# Mutational analysis of a minibinder against an Immunity protein 35 domain-containing protein

The target was a bacterial Immunity protein 35 domain-containing protein.

Target sequence: MSKAITLIEAKIKAYAYLKENPVLINRMELIIIDEYTIEFEYGWAFFYQTKKFIETGDIFDAIVVGALIVNKFTGNLFETGTARTAEEYIEEYVEECRSKF

Starting binder sequence: MKFLKPSDLNIQILILAVVEAFKEKDKDRLKEFFKVNGLDPDIEKAALSGLEAALEEGFDEDEVMDVMADRLSPVFSKKIIEEFRDEWYREVNQ

Predicted starting complex, target first:
């Protein structure tokens, strides 16, 4: 099993992913909200939002996106859906990781 | 802005956008929000149809919450719907 990456390395990967994903019309600047980060057995779930919403508080400046999971052992990224809680998606992710073990 | 449950930031933002569009009576602003976000078409349809019904019928805040919870229940988990109810009450009781 590969050495686990650090939180700092995982966050760098997360930001790289966000910059390479041009799905958003405005290519808005995105910020990971560090105090919301969830660490779990296989890595981290990062939560992110537009800088504009953080600055303005106008809900229509926000985006609706899933959490961004970074696996600490593989470095793979997975963006969750938005129809479940993050805890529900993390549980599903953990079960899938354990079934592949 | 402070959210009650950071792990649910994504869904709380969706819910608050619907609430704000209802308060403004501005369905088109909610449509533009969904266009930018590229949400699941089933979620978009449920949210917009709930807002349209609420505006056409002249529902009060409690009726809107019930309609929205009903329209969103097929596309969201039960836990998410309960968090929607909690956030709605917070917004309307400010």
């Amino acid at each position: 099993m590969s050495k686990a990456i650090t939180l700092i390395e995982a966050k760098i990967k997360a930001y790289a992913y966000l910059k390479e994903n041009p799905v958003l019309i405005n290519r808005m600047e995105l910020i990971i909200i560090d105090e919301y980060t969830i660490e779990f057995e296989y890595g981290w779930a990062f939560f992110y939002q537009t800088k504009k919403f953080i600055e303005t508080g106008d809900i229509f400046d926000a985006i609706v996106v899933g959490a961004l999971i970074v696996n600490k052992f593989t470095g793979n990224l997975f963006e969750t859906g938005t129809a479940r809680t993050a805890e529900e998606y993390i549980e599903e992710y953990v079960e899938e990781c354990r079934s592949k073990f | 802005m402070k959210f009650l449950k950071p792990s649910d930031l994504n869904i709380q933002i969706l819910i608050l956008a619907v609430v704000e569009a209802f308060k403004e009576k501005d369905k088109d602003r909610l449509k533009e929000f969904f266009k930018v976000n590229g949400l699941d078409p089933d979620i978009e349809k449920a949210a917009l149809s709930g807002l349209e019904a609420a505006l056409e019928e002249g529902f009060d805040e409690d009726e809107v919450m019930d309609v929205m919870a009903d329209r969103l229940s097929p596309v969201f988990s039960k836990k998410i719907i309960e968090e929607f109810r909690d956030e709605w009450y917070r917004e309307v009781n400010q």

All structures and effects on binding were predicted computationally, not measured.

## 1. F33I+N37F

The predicted effect of the binder mutations F33I+N37F on affinity was detrimental. In helix 2, F33 had packed against target F60 and V64, while N37 had contacted target I63 and hydrogen-bonded to the V64 backbone. Phenylalanine cannot supply that side-chain bond, a possible cause, although the variant could not be placed reliably. The starting design remained the reference.

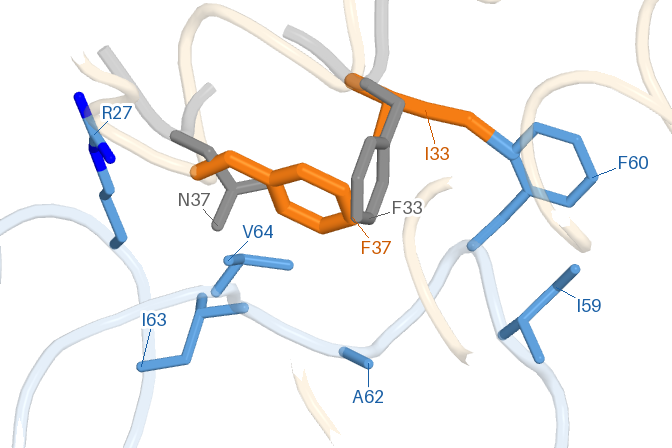
F33I+N37F near target F60, I63 and V64, with old side chains gray, new ones orange and target residues blue. Dashes in these pictures mark polar contacts in a single prediction; the text goes by what most predictions agree on, which may be fewer bonds.

## 2. N10P+I80M

N10P+I80M was predicted to outperform the reference by a wide margin and was carried forward. In helix 1, P10 kept asparagine's contact with target T82 but lost V65. In helix 5, M80 added target A83 to R84 and T85, plausibly through methionine's longer reach. The binder's L4 backbone also gained a hydrogen bond to target Y36, and binder A17 met target I59. Neither mutation was tested alone.

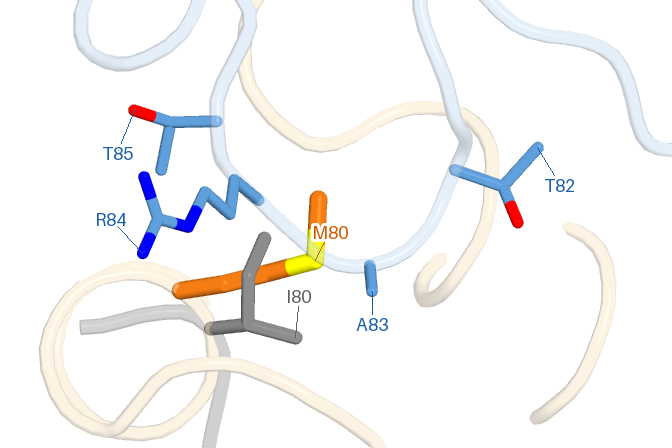
I80M beside target T82, A83, R84 and T85.

## 3. S7Q+K79R

After S7Q+K79R, computed affinity was about equal to that of the reference, which was retained. Loop residue S7 had grazed target residues 84–87, whereas Q7 found no stable partner. In helix 5, R79 kept target E88 and exchanged packing on T85 for a salt bridge to E91, possibly an even trade.

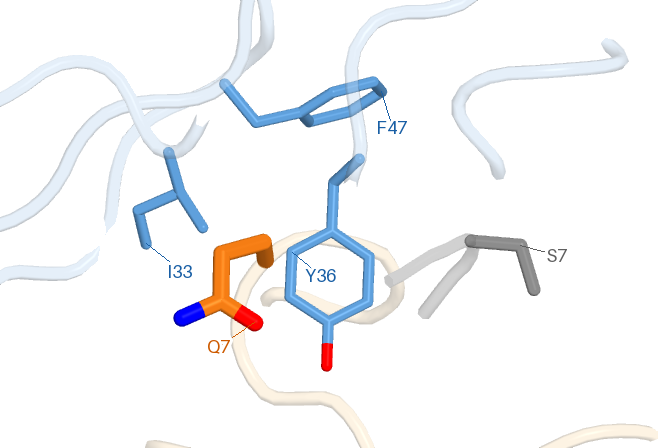
S7Q near target I33, Y36 and F47, with the old binder laid onto the new pose.

## 4. I13G+R29N+L30I+F76L

Introducing I13G+R29N+L30I+F76L severely impaired predicted binding, and the variant was discarded. No dependable pose emerged. Glycine removed a helix 1 side chain that had packed against target I59, A62 and V64, while R29N removed the charge paired with target D58. Either loss could have mattered, as could altering binder L30 near target F60, or binder F76 on target T82 and A83.

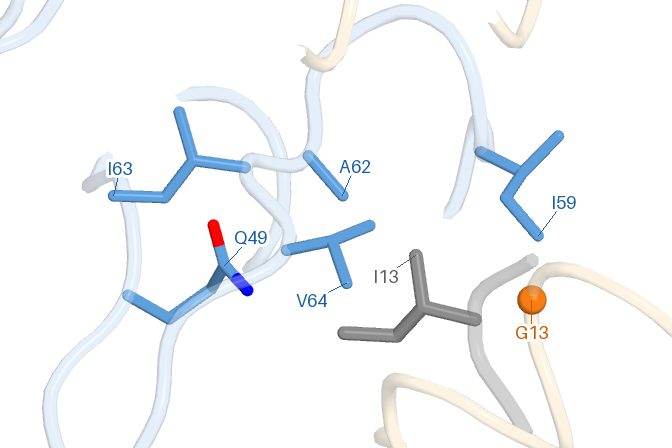
I13G near target I59, A62 and V64.

## 5. S7E+F33L

Modelled binding strength for S7E+F33L was lower than for the reference, which stood. Binder E7 touched target T85 but brought negative charge close to E87. The smaller L33 still reached target F60 but no longer V64. Repulsion and reduced packing may have outweighed a new salt bridge from binder K79 to target E87.

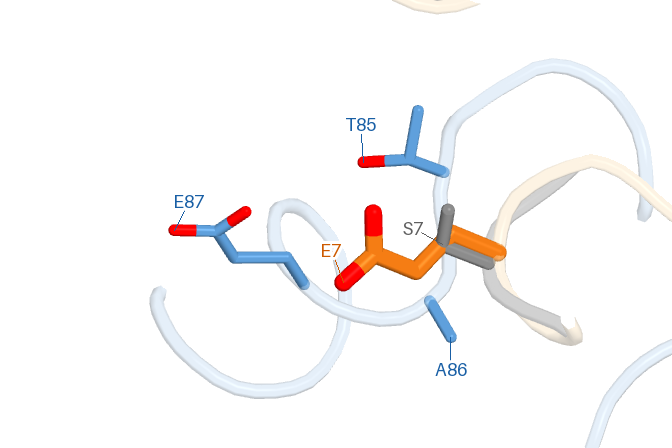
S7E beside target T85, A86 and E87.

## 6. M1W+P6I+L39M+S77F

The expected effect of M1W+P6I+L39M+S77F on affinity was unfavorable, and none of these loop mutations was kept. Binder W1, I6 and M39 preserved their positions' contacts, with W1 adding target I54. F77, however, lost serine's hydrogen bond to target E88 and the backbone pairing with target A83. The bond from binder L4 to target Y36 also disappeared, suggesting that extra bulk did not compensate for lost polar contacts.

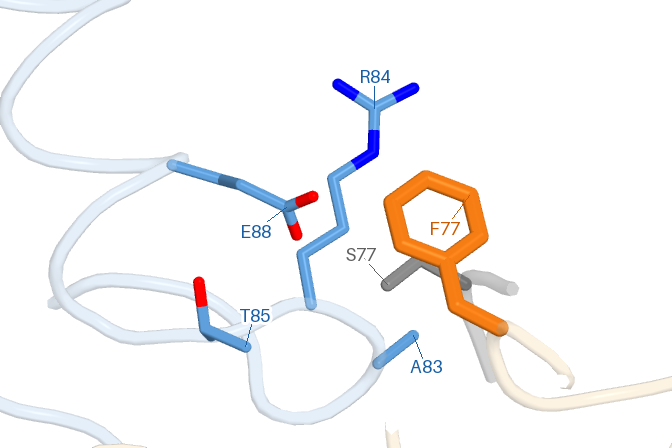
S77F beside target A83, R84 and E88.

## 7. L9H+L16A

L9H+L16A was predicted to perform like the reference and was not adopted. In helix 1, H9 gave up leucine's packing on target Y36, while A16 still reached target I59. Neither leucine appeared essential in this background.

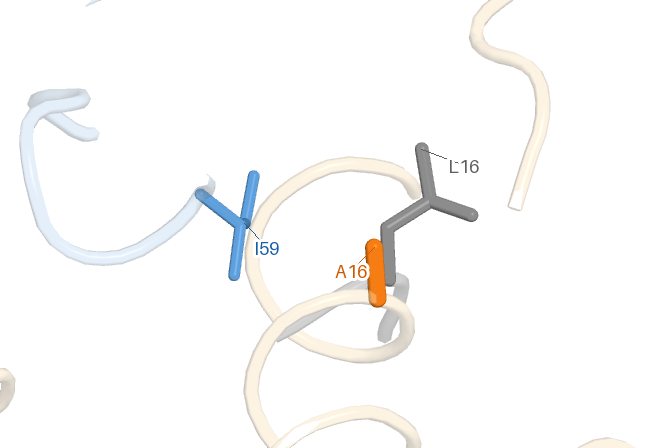
L16A beside target I59.

## 8. A17E+E24Q

After A17E+E24Q, the binder showed a large loss in computed affinity, leaving the reference unchanged. In helix 1, A17 had rested against target I59, whereas E24 had only skimmed target F60. The variant's pose was uncertain, but placing a larger, charged side chain against isoleucine seemed the likelier problem.

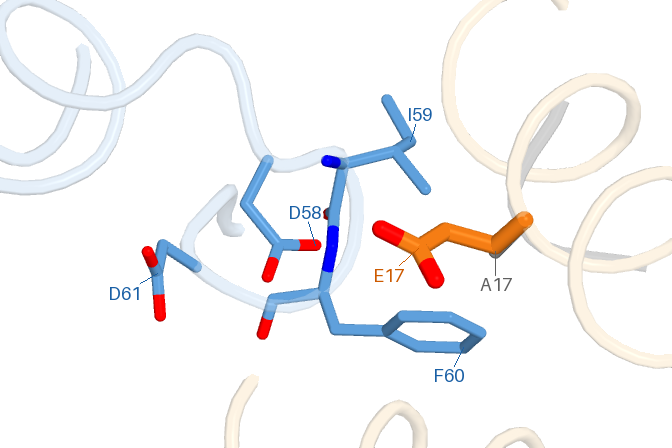
A17E near target D58, I59 and F60, with the variant laid onto the earlier design's pose.

## 9. S7Q+L9M+L39I+V75Y

Introducing S7Q+L9M+L39I+V75Y greatly improved predicted binding, and this variant became the reference. Unlike in variant 3, Q7 paired its backbone with that of target A86 and hydrogen-bonded to the E87 backbone. Position 9 shifted from target Y36 to F47 and Q49. Binder I39 stayed on target V64, and Y75, like valine, scarcely reached target A83.

Binder L14 also gained packing on target V64, and binder K79 a salt bridge to target E87. The new polar contacts probably contributed, although no mutation was isolated.

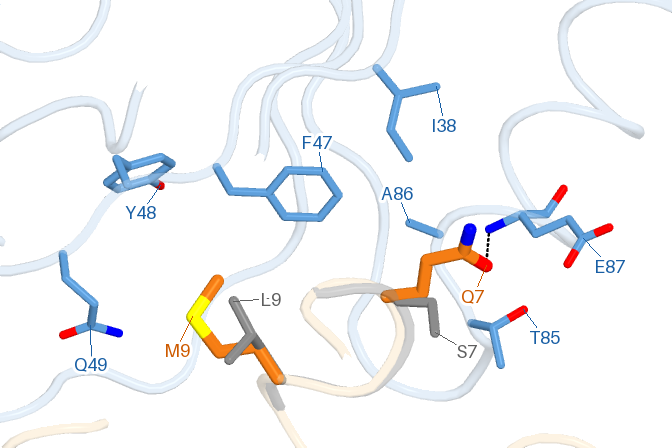
S7Q+L9M near target F47, Q49, A86 and E87.

## 10. L14D+L30W

Modelled binding strength for L14D+L30W was far below that of the reference, and both mutations were dropped. Binder L14 had packed on target V64, and L30 had lain at the fringe of target F60. With no trustworthy pose, charge against valine and crowding by tryptophan in helix 2 both remained possible explanations.

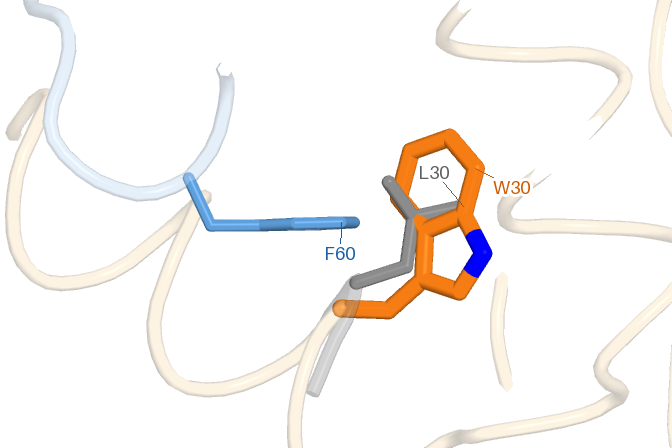
L30W near target F60.

## 11. F3Y+N37Y

The predicted effect of F3Y+N37Y on affinity was detrimental, so the reference stood. Loop residue Y3 lost phenylalanine's packing on target Y36 and F53, along with a backbone hydrogen bond to Y36. Binder Y37 still touched target V64 but lost the bond to its backbone and the I63 contact, and binder I39 also left V64. As in variant 1, an aromatic ring may have been a poor substitute for N37.

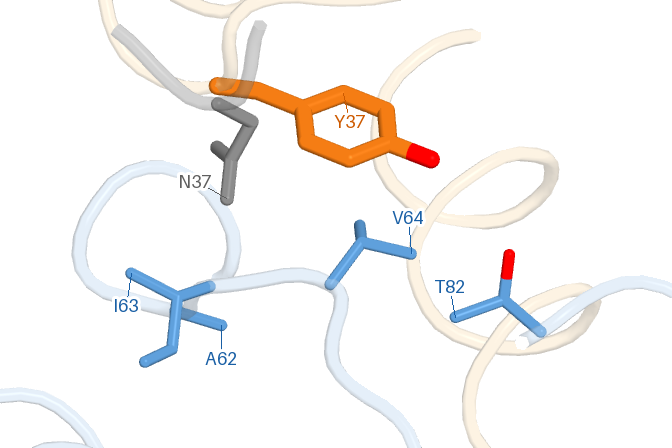
N37Y near target A62, I63 and V64.

## 12. Q7N+Y75F

Q7N+Y75F was predicted to outperform the reference and replaced it. Binder N7 kept the backbone pairing with target A86, packed on T85 and hydrogen-bonded to the backbones of both A86 and E87, suggesting that the shorter amide fitted better. In helix 4, F75 remained marginal to target A83. Binder V36 gained contact with target L24, while binder K79 left target T85.

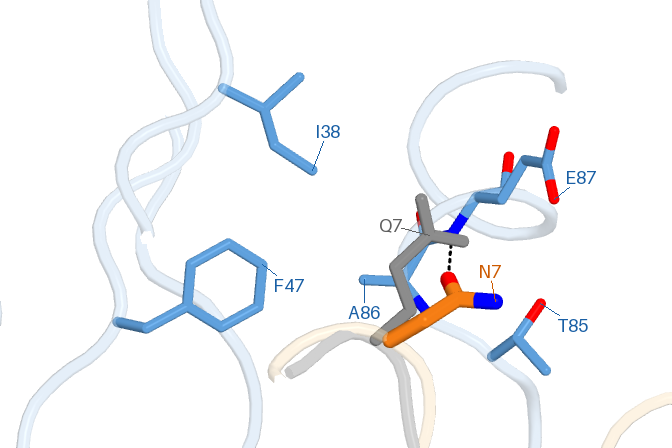
Q7N beside target T85, A86 and E87.

## 13. R29K+V36D+K79R+E83Q

After R29K+V36D+K79R+E83Q, computed affinity was roughly on a par with the reference, which was kept. Binder K29 lost the salt bridge to target D58, and D36 lost target L24. Conversely, R79 added a salt bridge to target E91, Q83 removed a like charge near target E87, and binder N7 gained a hydrogen bond to that glutamate. Gains and losses may have cancelled.

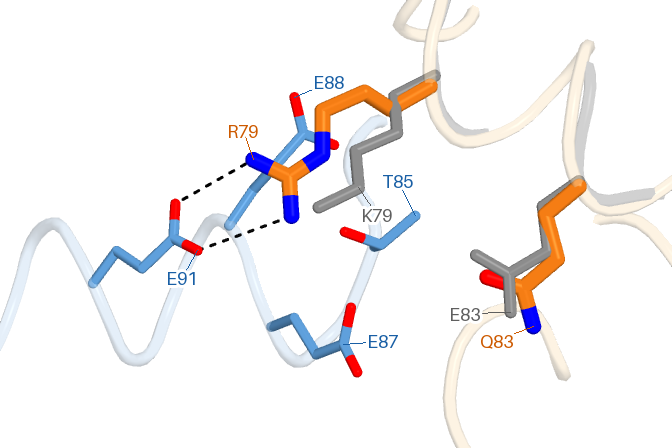
K79R+E83Q near target T85, E87, E88 and E91.

## 14. N7Q+D66N

Introducing N7Q+D66N impaired predicted binding, and the variant was set aside. Binder Q7 retained the backbone pairing with target A86 but lost asparagine's additional bond to it and the packing on T85. Binder V36 also left target L24. Position 66 in helix 4 had no persistent target contact in either form, so N7Q was the more probable cause.

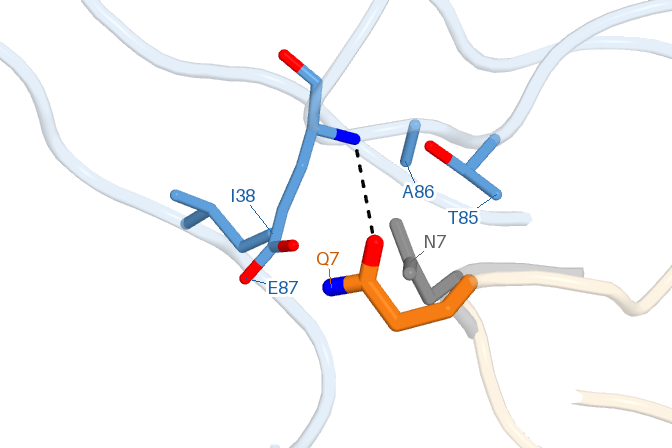
N7Q beside target T85, A86 and E87.

## 15. N7H+P10K

Modelled binding strength for N7H+P10K was much lower than for the reference, which remained in place. Binder H7 abandoned target residues 85–87 for Y36, I38 and F47. Binder K10 added packing on target V64 and a hydrogen bond to T82, but binder L4 lost target Y36 and F53. Rearrangement of the binder's N-terminal loop apparently cost more than the new contacts returned.

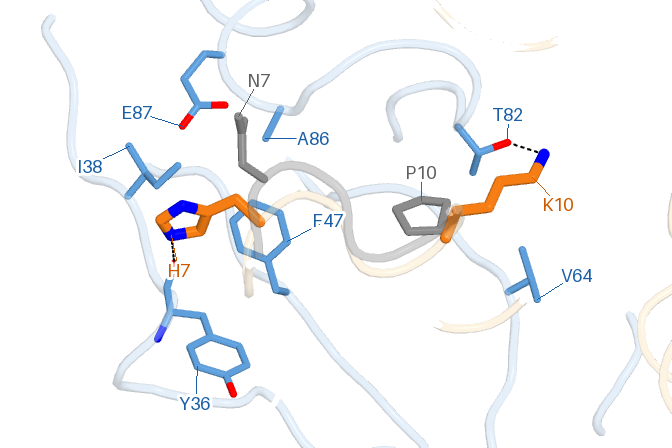
N7H+P10K near target Y36, F47, V64 and T82.

## 16. E24Q+K79R

Essentially no effect on affinity was predicted for E24Q+K79R, and it was not carried forward. Binder Q24 stayed peripheral to target F60. R79 again added a salt bridge to target E91, but binder R29 lost its bridge to target D58, perhaps offsetting any gain.

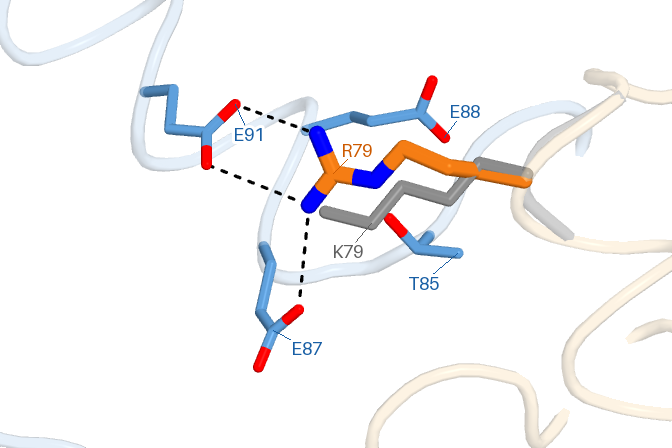
K79R beside target E87, E88 and E91.

## 17. M9I+P10Y+R29V+F76V

M9I+P10Y+R29V+F76V was predicted to underperform the reference substantially and was rejected. Position 9 moved from target Y36 and Q49 to F47, and Y10 added target V64. The valines at 29 and 76 lost, respectively, the salt bridge to target D58 and packing on target T82. Binder N7 also lost a bond to the target A86 backbone, so several losses may have accumulated.

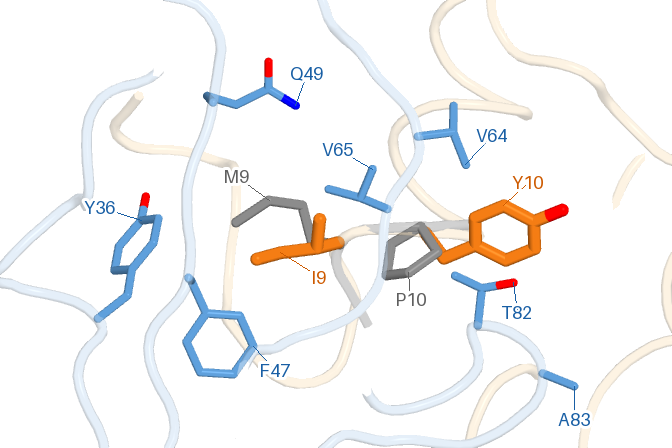
M9I+P10Y near target Y36, F47, V64 and T82.

## 18. N7Q+D40S+F75Y+K79R

After N7Q+D40S+F75Y+K79R, the binder showed a loss in computed affinity, and the reference was retained. Binder Q7 left target residues 85–87 for Y36, I38 and F47, while binder L4 lost target Y36 and F53. R79 bridged to target E91 instead of E87. Binder positions 40 and 75 still made little or no contact, pointing to the displaced loop as a likely cause.

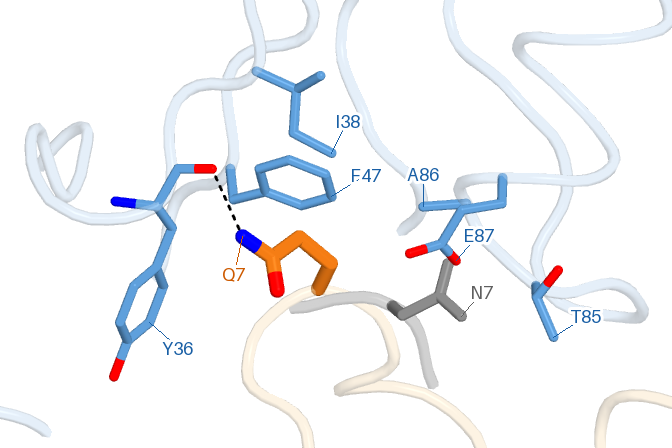
N7Q with target Y36, I38, F47 and T85–E87.

## Final design and predicted requirements

Variant 12 was the best design, with predicted binding far stronger than at the start. It carried S7N+L9M+N10P+L39I+V75F+I80M.

Final binder sequence: MKFLKPNDMPIQILILAVVEAFKEKDKDRLKEFFKVNGIDPDIEKAALSGLEAALEEGFDEDEVMDVMADRLSPFFSKKMIEEFRDEWYREVNQ

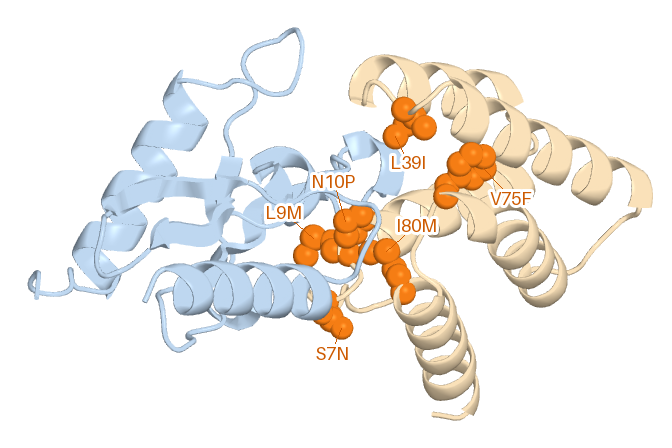
The final complex, with the target pale blue, the binder pale orange and side chains that differ from the start as orange spheres.

The predictions favored nonpolar coverage of target I59, F60 and V64 by binder I13, L14, a small A17, an aromatic F33 and I39. Proline at 10, phenylalanine at 76 and methionine at 80 covered target residues 82–85, while binder F3, L4, P6 and M9 gathered around target Y36. Compact polar residues were favored where the target offered backbone hydrogen bonds: binder N7 at target A86 and E87, N37 at target V64, and S77 at target A83. A positive charge at binder position 79 complemented the target's glutamates, with no evident advantage for arginine over lysine.

Because mutations came in groups, individual preferences remained inferences. With that caveat, the predictions argued against acidic residues at binder positions 7, 14 and 17, aromatic rings at 37 and 77, smaller side chains at 13, 33 and 76, and bulky replacements for P10.